# Editing a nanobody against a DUF465 domain protein

Our target was a DUF465 domain-containing protein from Betaproteobacteria: MSNKSHLFPEYRELINELKASDSDFLEIFKQHDELDQQIRNMEHGTERGAHIEIENMKKEKLLLKDALYASLRKASAN

Our starting binder was this nanobody: EVQLVESGGGLVQAGGSLRLSCAASGFNFGHYILTWYRQAPGKEREWVAAIVFGDITDYADSVKGRFTISRDNSKNTVYLQMNSLKPEDTAVYYCNVRRILRRNSGNNYWGQGTQVTVSS

Structure prediction before any mutation:
């Protein structure tokens, strides 16, 4: 079951635009989504993972989120 | 096919500086998270610094203000500039790339590491 929670709901339309027009943005978005799913699977016991690996993956997910946000802010200022 | 090679380690006096490099082959860094870890003997591997597309960075509290991560996509290389080194920074430093590929094993690629030794 995929998580359909909305990352940056205030930017939903811009996110859809950038996913279609900016291949770098699309790739980072895909990586964030896939990492989020893997973290959820590990936390729910669907996949095995050490606690330290989950913590590191969460740091990485946050960094991807920060990169997405930076792109959204830059695009919205135009 | 994916290979990461660290270099630039060595012996340095406390207060000194070193610059580590991690060169990648077999894939393009561009969009992946590039992370430096370190491991001292008898201790758990410690996350040190990371950089992602757009030069968005983060650092462990123990190295903030002293270490700077950067990258050069044209050389497919990530760097760790380490200033004001302390004996506590002594460790093998590893670079890491996380790829989220659900079809295959291995979410992480690691180099062999480069030794940094800081003497007092």
């Amino acid at each position: 079951m995929s998580n359909k929670s909305h990352l940056f709901p205030e930017y939903r339309e811009l996110i859809n635009e950038l996913k279609a027009s900016d291949s770098d943005f699309l790739e980072i978005f895909k990586q964030h989504d896939e990492l989020d799913q893997q973290i959820r699977n590990m936390e729910h016991g669907t996949e095995r993972g050490a606690h330290i690996e989950i913590e590191n993956m969460k740091k990485e997910k946050l960094l991807l989120k920060d990169a997405l946000y930076a792109s959204l802010r830059k695009a919205s200022a135009n | 096919e994916v290979q990461l090679v660290e270099s630039g380690g060595g012996l340095v006096q406390a207060g000194g500086s070193l610059r580590l490099s991690c060169a990648a082959s077999g894939f393009n860094f561009g969009h992946y998270i590039l992370t430096w870890y370190r491991q001292a003997p008898g201790k758990e591997r410690e996350w040190v610094a990371a950089i992602v597309f757009g030069d968005i960075t983060d650092y462990a509290d123990s190295v903030k203000g002293r270490f700077t991560i950067s990258r050069d996509n044209s050389k497919n290389t990530v760097y760790l500039q380490m200033n004001s080194l302390k004996p506590e920074d002594t460790a093998v430093y590893y670079c890491n790339v996380r790829r989220i590929l659900r079809r295959n094993s291995g979410n992480n690629y690691w180099g062999q590491g480069t030794q940094v030794t800081v003497s007092s």

The site was helical, mixing acidic target residues such as Asp24, Glu27 and Glu60 with hydrophobic ones such as Ile28, Leu35, Leu63 and Leu64. The nanobody met it with all three binding loops, CDR1 to CDR3, and with framework residues Tyr37 and Trp47. Numbering runs sequentially along each chain, without an antibody scheme.

All the structures and binding outcomes here were computed, and none was measured. Each design was made from the baseline, meaning the best design so far, and compared with it.

## H31A and R98Q

H31A in CDR1 and R98Q in CDR3 were together expected to reduce affinity. His31 had hydrogen-bonded to the target's Asp24, while Arg98 had formed salt bridges with its Glu53 and Glu60. The variant could not be placed reliably, but removing polar partners from an acidic surface was a plausible cost.

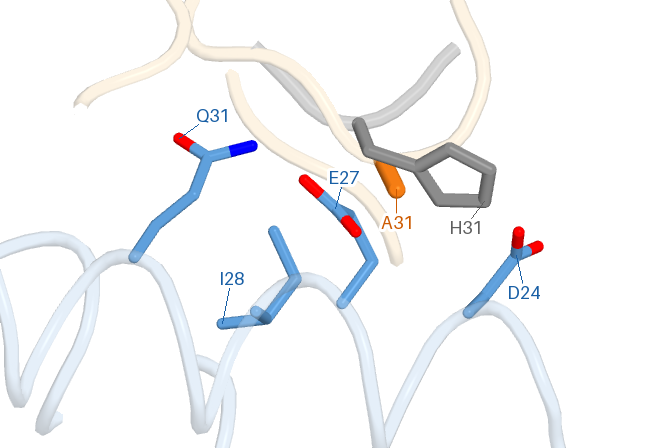
H31A near target Asp24, Glu27 and Gln31, with the old side chain gray, the new one orange and target residues blue. In every panel, a dashed line is a polar contact in that particular model; the discussion ignores those that don't recur across predictions.

## F53V, R102M and N108S

With F53V in CDR2 and R102M and N108S in CDR3, we had a design expected to be a weaker binder. Phe53 had rested against target Asp24 and Ile28, whereas the two CDR3 residues had made little or no contact. Valine's shorter reach was one suspect, though the new binding geometry was uncertain.

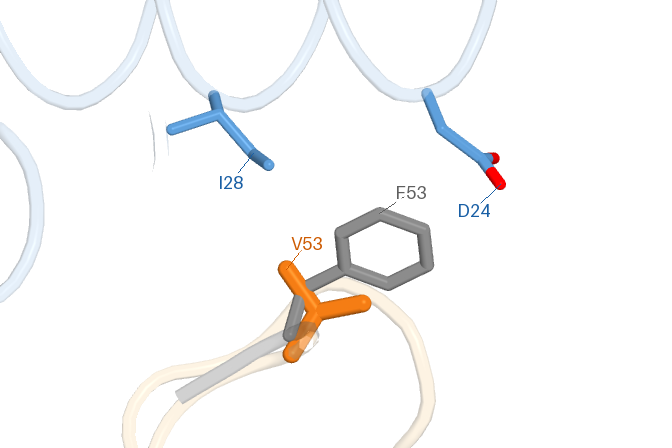
F53V beside target Asp24 and Ile28.

## I33A, I51Y and I100S

Replacing an isoleucine in each loop, through I33A, I51Y and I100S, was predicted to be strongly deleterious. Ile33 had lain against target Glu60 and Leu64, and Ile100 against Glu34 and Leu35, while Ile51 had only grazed Leu63. No dependable complex emerged, but alanine and serine probably left hydrophobic surface uncovered.

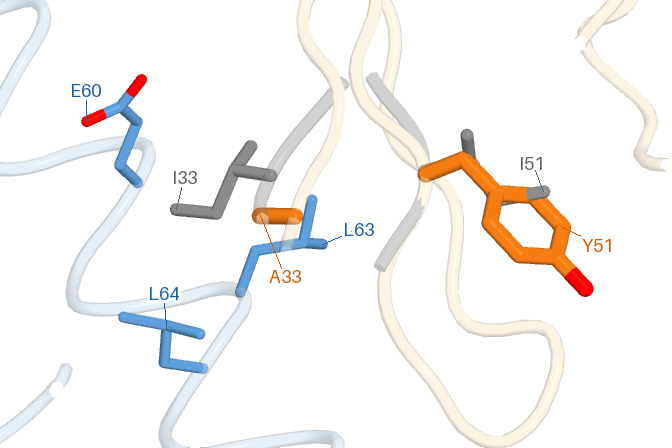
I33A and I51Y with target Glu60, Leu63 and Leu64.

## V52P and F53M

The neighboring CDR2 edits V52P and F53M were expected to reduce affinity sharply. Val52 had contacted the target's Leu63, and Phe53 its Asp24 and Ile28. Proline restricts the backbone and may have distorted the loop, although there was no trustworthy structure to check this against.

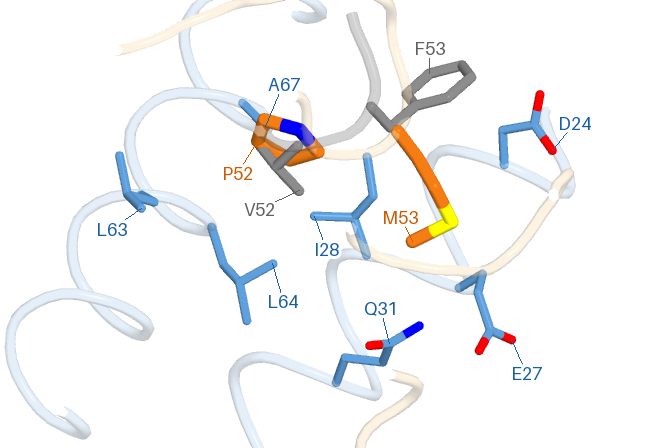
V52P and F53M amid target Asp24, Ile28 and Leu63.

## I33T, I56M and D58N

Next came I33T in CDR1 with I56M and D58N in CDR2, a set predicted to be deleterious. Ile56 had fitted against target Leu63, Asp66 and Ala67, and Asp58 had brushed Leu63. The variant's placement was unclear. A more polar residue facing target Leu64 from position 33, or a longer one at 56, could each have spoiled the fit.

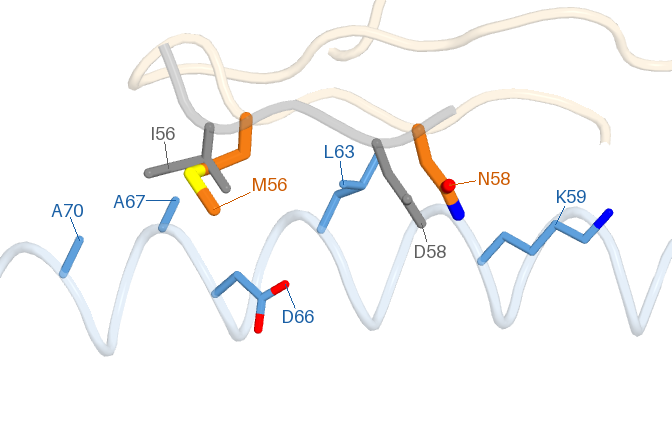
I56M and D58N near target Leu63, Asp66 and Ala67.

## A50Y, R102T and N107Y

The design carrying A50Y, R102T and N107Y was expected to be a much weaker binder. Ala50 in CDR2 had just reached target Leu63. In CDR3, Arg102 had skimmed target Glu34, and Asn107 had lacked a steady partner. With so little contact to lose, crowding by Tyr50 was a reasonable guess, but the complex was too uncertain to confirm it.

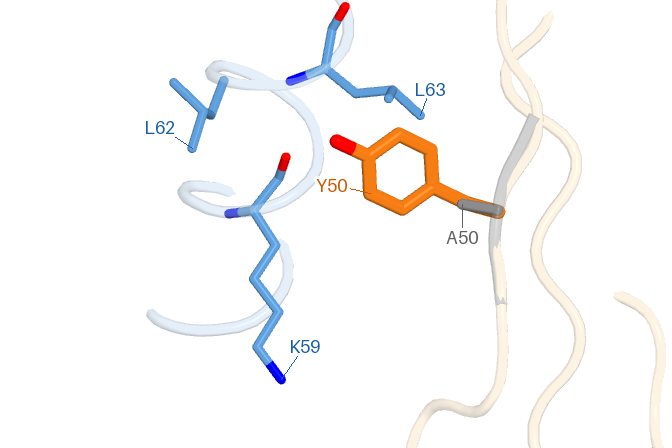
A50Y, laid onto the earlier design's pose, with target Lys59, Leu62 and Leu63.

## A50Q, I56G and R98P

A50Q, I56G and R98P were predicted to be deleterious as a group. Glutamine added bulk near target Leu63, glycine removed the side chain that had met Leu63, Asp66 and Ala67, and proline removed the charge that had paired with Glu53 and Glu60. Any of these might have mattered, and the new arrangement was unresolved.

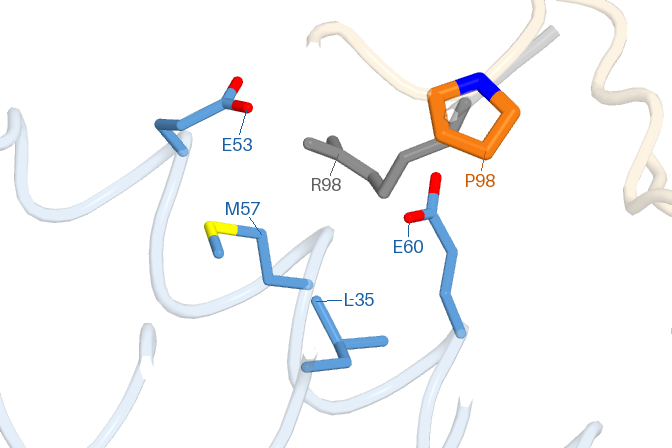
R98P, superimposed on the earlier design's pose, with target Glu53, Met57 and Glu60.

## H31F, T35I and R98Y

Combining H31F and T35I in CDR1 with R98Y in CDR3 was expected to reduce affinity greatly. His31 and Arg98 had both bonded to target carboxylates, and Thr35 had sat at the edge of target Glu60. Although no reliable placement was found, less polar side chains presumably suited those acids poorly, especially around Glu60.

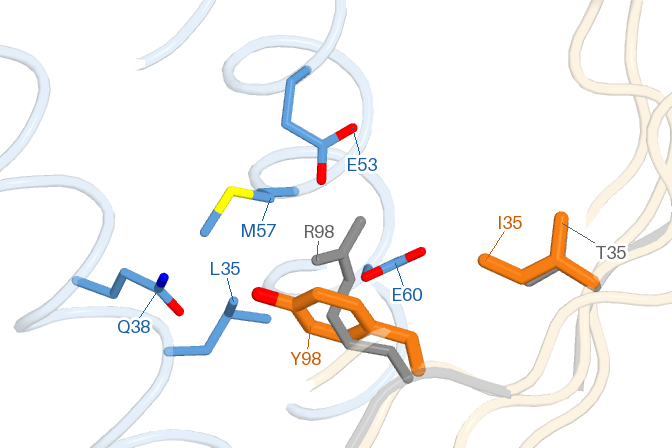
R98Y and T35I near target Glu53, Met57 and Glu60.

## D58F and R102K

D58F in CDR2 and R102K in CDR3 were predicted to be neutral. Both positions had been marginal, but Phe58 now spread over target Leu63, Asp66 and Ala67, and Lys102 leaned on Glu34. Elsewhere, the binder's Val52 gained contacts while His31 and Tyr32 lost some. Gains and losses may have canceled, and the starting design remained the baseline.

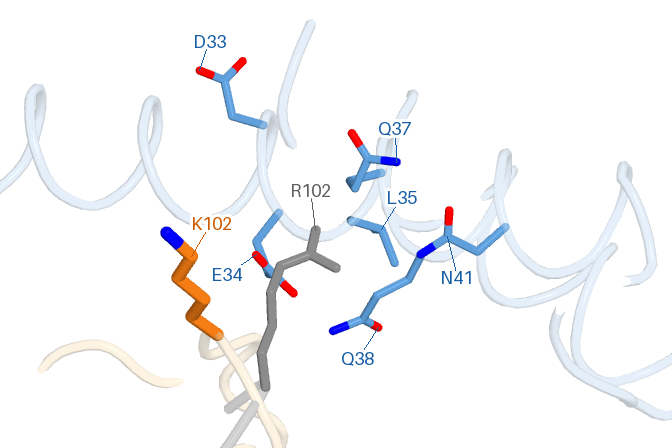
R102K beside target Glu34 and its neighbors.

## F53T and I100T

Two threonines, from F53T and I100T, were expected to leave affinity about unchanged. Thr53 kept the contact with target Ile28 but lost Asp24, and Thr100 kept Glu34 but lost Leu35. Threonine's branched shape perhaps preserved enough packing, so neither large side chain appeared essential. These edits were not carried forward.

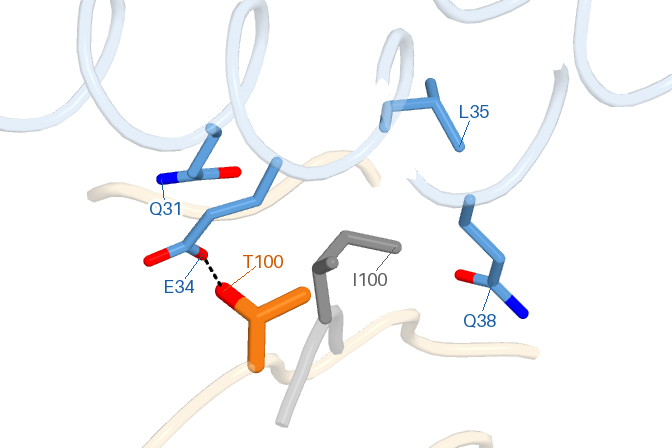
I100T with target Gln31, Glu34, Leu35 and Gln38.

## I56V and R103G

I56V in CDR2 and R103G in CDR3 were expected to enhance affinity greatly, and this design became the baseline. The smaller Val56 stayed against target Asp66 and Ala67 while releasing Leu63. Position 103 had no steady contact before or after.

Nearby, however, the binder's Arg99 gained a salt bridge to target Glu27, and Ile100 gained a backbone hydrogen bond to Gln31, which binder Tyr32 no longer touched. Glycine may have let CDR3 settle more closely, though neither edit was tested alone.

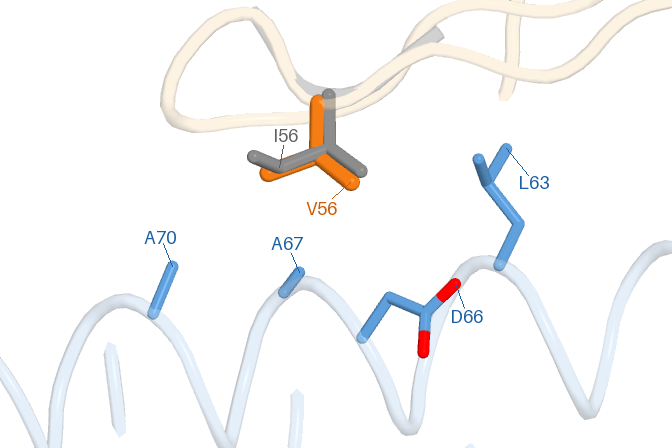
I56V near target Leu63, Asp66, Ala67 and Ala70.

## H31R and F53N

On that baseline, H31R and F53N gave what was expected to be a far weaker binder. Arg31 made a salt bridge with target Asp24 but lost Ile28, and Asn53 retained only Ile28. The recently gained bonds from binder Arg99 and Ile100 also disappeared. An attractive charge pair apparently could not offset those losses and a polar amide facing a hydrophobic residue.

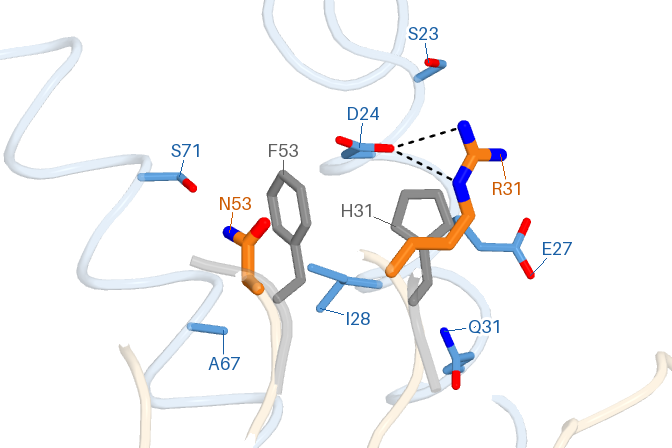
H31R and F53N with target Asp24, Glu27, Ile28 and Gln31.

## I51L and D58L

The CDR2 pair I51L and D58L was predicted to be highly deleterious. Leu51 lost a faint contact with target Leu63, while Leu58 settled against Leu63 and Asp66. The binder's Ala50 and Val52 also gained packing, but His31 lost it with target Asp24 and Ile28, as did Ile33 with Glu60. CDR2 may have drawn closer at CDR1's expense.

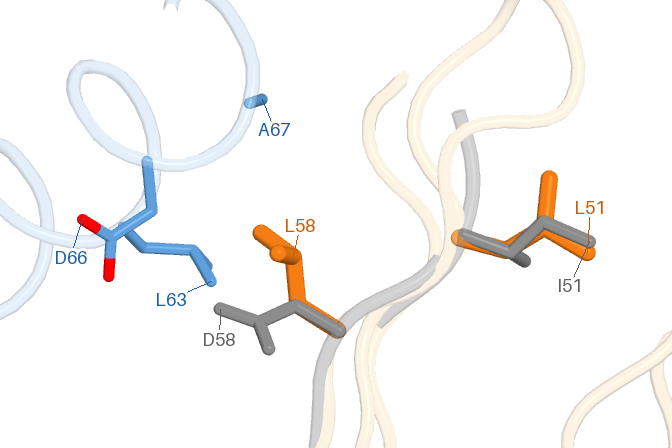
I51L and D58L, with the old binder laid onto the new pose, near target Leu63, Asp66 and Ala67.

## G30R, H31L and N104G

G30R and H31L in CDR1, with N104G in CDR3, were predicted to be beneficial, and all three entered the baseline. Where Gly30 had made no steady contact, Arg30 formed a salt bridge with target Asp24. Leu31 gave up histidine's hydrogen bond to Asp24 and its contact with Ile28, but still lay against Asp24 and Glu27 and kept the backbone hydrogen bond to Gln31. Position 104 remained without a partner.

Arg30 plausibly took over as the polar partner of Asp24, although the three contributions could not be separated.

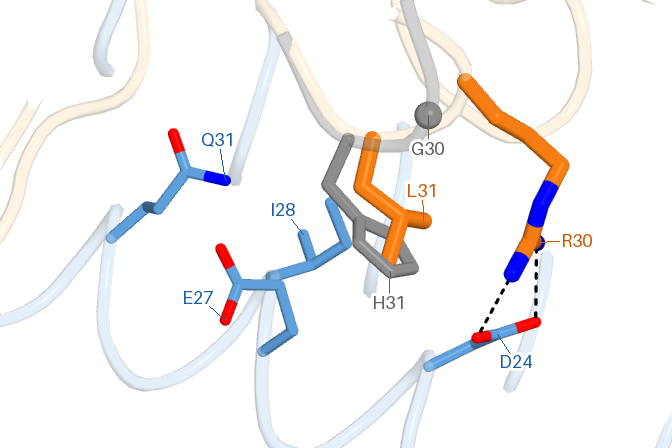
G30R and H31L beside target Asp24, Glu27, Ile28 and Gln31.

## R99I and L101F

Within CDR3, R99I and L101F were expected to reduce affinity. Ile99 could not keep the salt bridge to target Glu27, and Phe101, like the leucine before it, hardly met the target. Ile100 also lost its backbone bond to target Gln31. Gains elsewhere, including a salt bridge from Arg98 to target Glu53, seemed insufficient compensation.

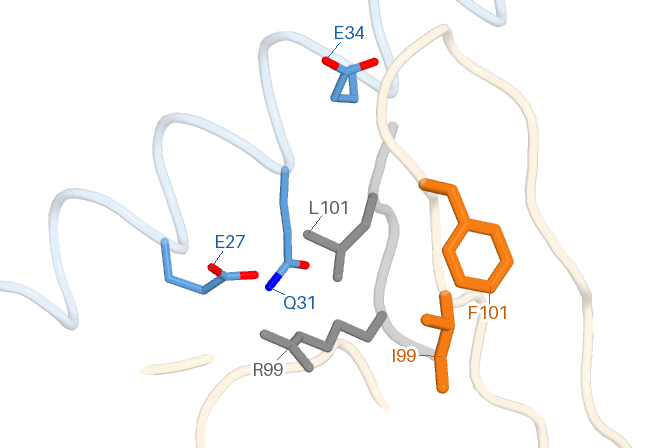
R99I and L101F near target Glu27, Gln31 and Glu34.

## R99T, L101S and G103E

A design with R99T, L101S and G103E was expected to be a weaker binder. Ser101 gained a backbone hydrogen bond to target Glu34, but Thr99 lost the salt bridge to Glu27, and the binder's Phe53 and Val56 lost packing. Glu103 found no partner and brought negative charge near an acidic surface. Both replacements of Arg99 thus pointed to the value of its charge, without isolating it.

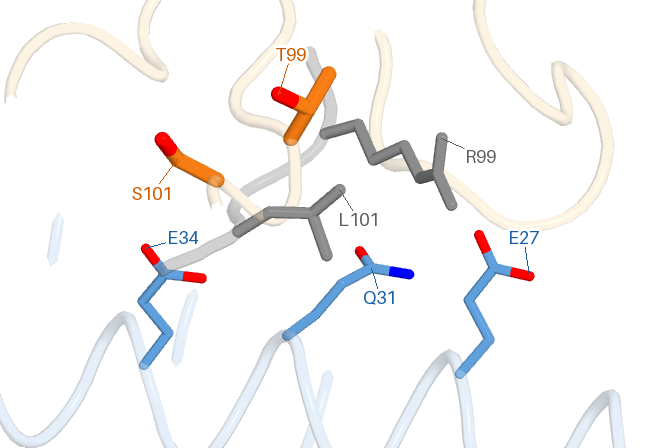
R99T and L101S with target Glu27, Gln31 and Glu34.

## I33Y, F53N and D58Y

For I33Y, F53N and D58Y, the predicted effect was severely deleterious. Tyrosine may have been too large for Ile33's place against target Glu60 and Leu64, and asparagine again replaced the ring beside target Ile28. Position 58 had accepted an aromatic residue earlier, making it a less obvious suspect. The new contacts could not be established.

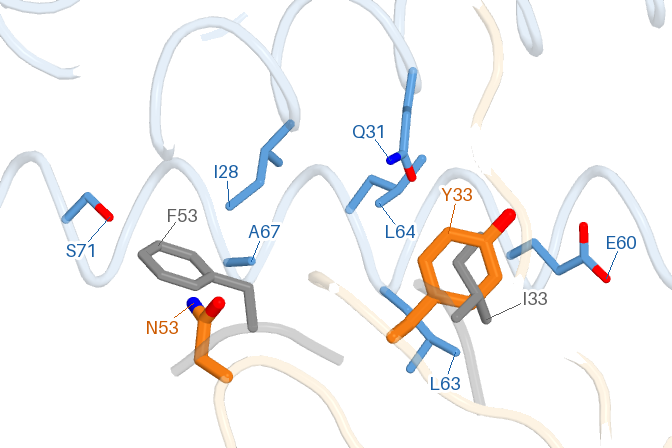
I33Y and F53N amid target Ile28, Glu60 and Leu64.

## I51P and F53Y

In CDR2, I51P with F53Y was expected to reduce affinity substantially. Pro51 lost the light touch on target Leu63, and Tyr53 kept Ile28 while exchanging Asp24 for Ala67. Val56 left target Asp66 and Ala67, and Ile100 lost its backbone bond to Gln31. Such scattered changes suggested that proline had altered how the loop sat.

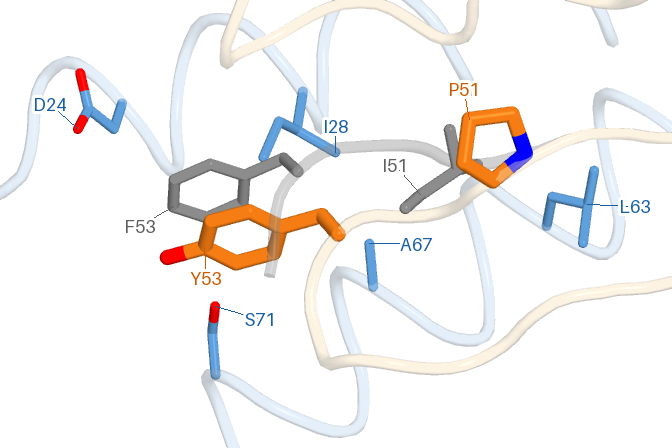
I51P and F53Y near target Asp24, Ile28, Leu63 and Ala67.

## F53Y and T57F

Pairing F53Y with T57F was predicted to be neutral, so the baseline stood. Tyr53 met target Asp24 and Ile28 as phenylalanine had, and position 57 still only grazed Leu63. Tyrosine therefore looked acceptable, leaving Pro51 as the likelier problem in the preceding design.

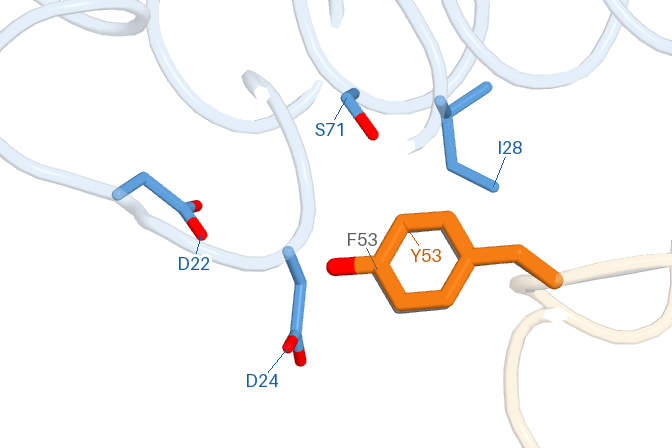
F53Y beside target Asp22, Asp24, Ile28 and Ser71.

## What this target wants from a binder

The best design carried G30R, H31L, I56V, R103G and N104G: EVQLVESGGGLVQAGGSLRLSCAASGFNFRLYILTWYRQAPGKEREWVAAIVFGDVTDYADSVKGRFTISRDNSKNTVYLQMNSLKPEDTAVYYCNVRRILRGGSGNNYWGQGTQVTVSS

It was expected to be a much stronger binder than the starting nanobody, and its interface was modeled with confidence.

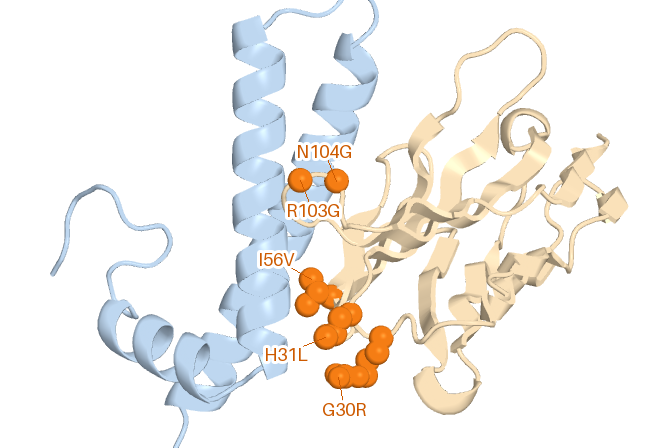
The final complex, with the target pale blue, the binder pale orange and side chains that differ from the start as orange spheres.

The predictions favored positive charges placed where they could reach the target's acids: binder Arg30 at Asp24, Arg98 at Glu60 and Arg99 at Glu27. Around them, they favored moderate hydrophobic side chains, with binder Ile33 on Leu64, Val52 on Leu63, Val56 on Ala67 and Ile100 on Leu35. Binder positions 31 and 100 held target Gln31 through backbone hydrogen bonds, and framework Trp47 rested on target Lys59.

Facing target Ile28, binder position 53 accepted phenylalanine, tyrosine or threonine. Glycines at 103 and 104 accompanied the improvements, so loop positions without direct contacts deserved attention too.

The predictions went against designs that removed Arg98 or Arg99, replaced Ile33 or Ile51, enlarged Ala50, put asparagine at 53 or introduced proline into CDR2. Those edits all came in combinations, so each warning is an inference. Extra packing at position 58 brought no predicted gain, and the favored designs added contacts while keeping all three loops engaged.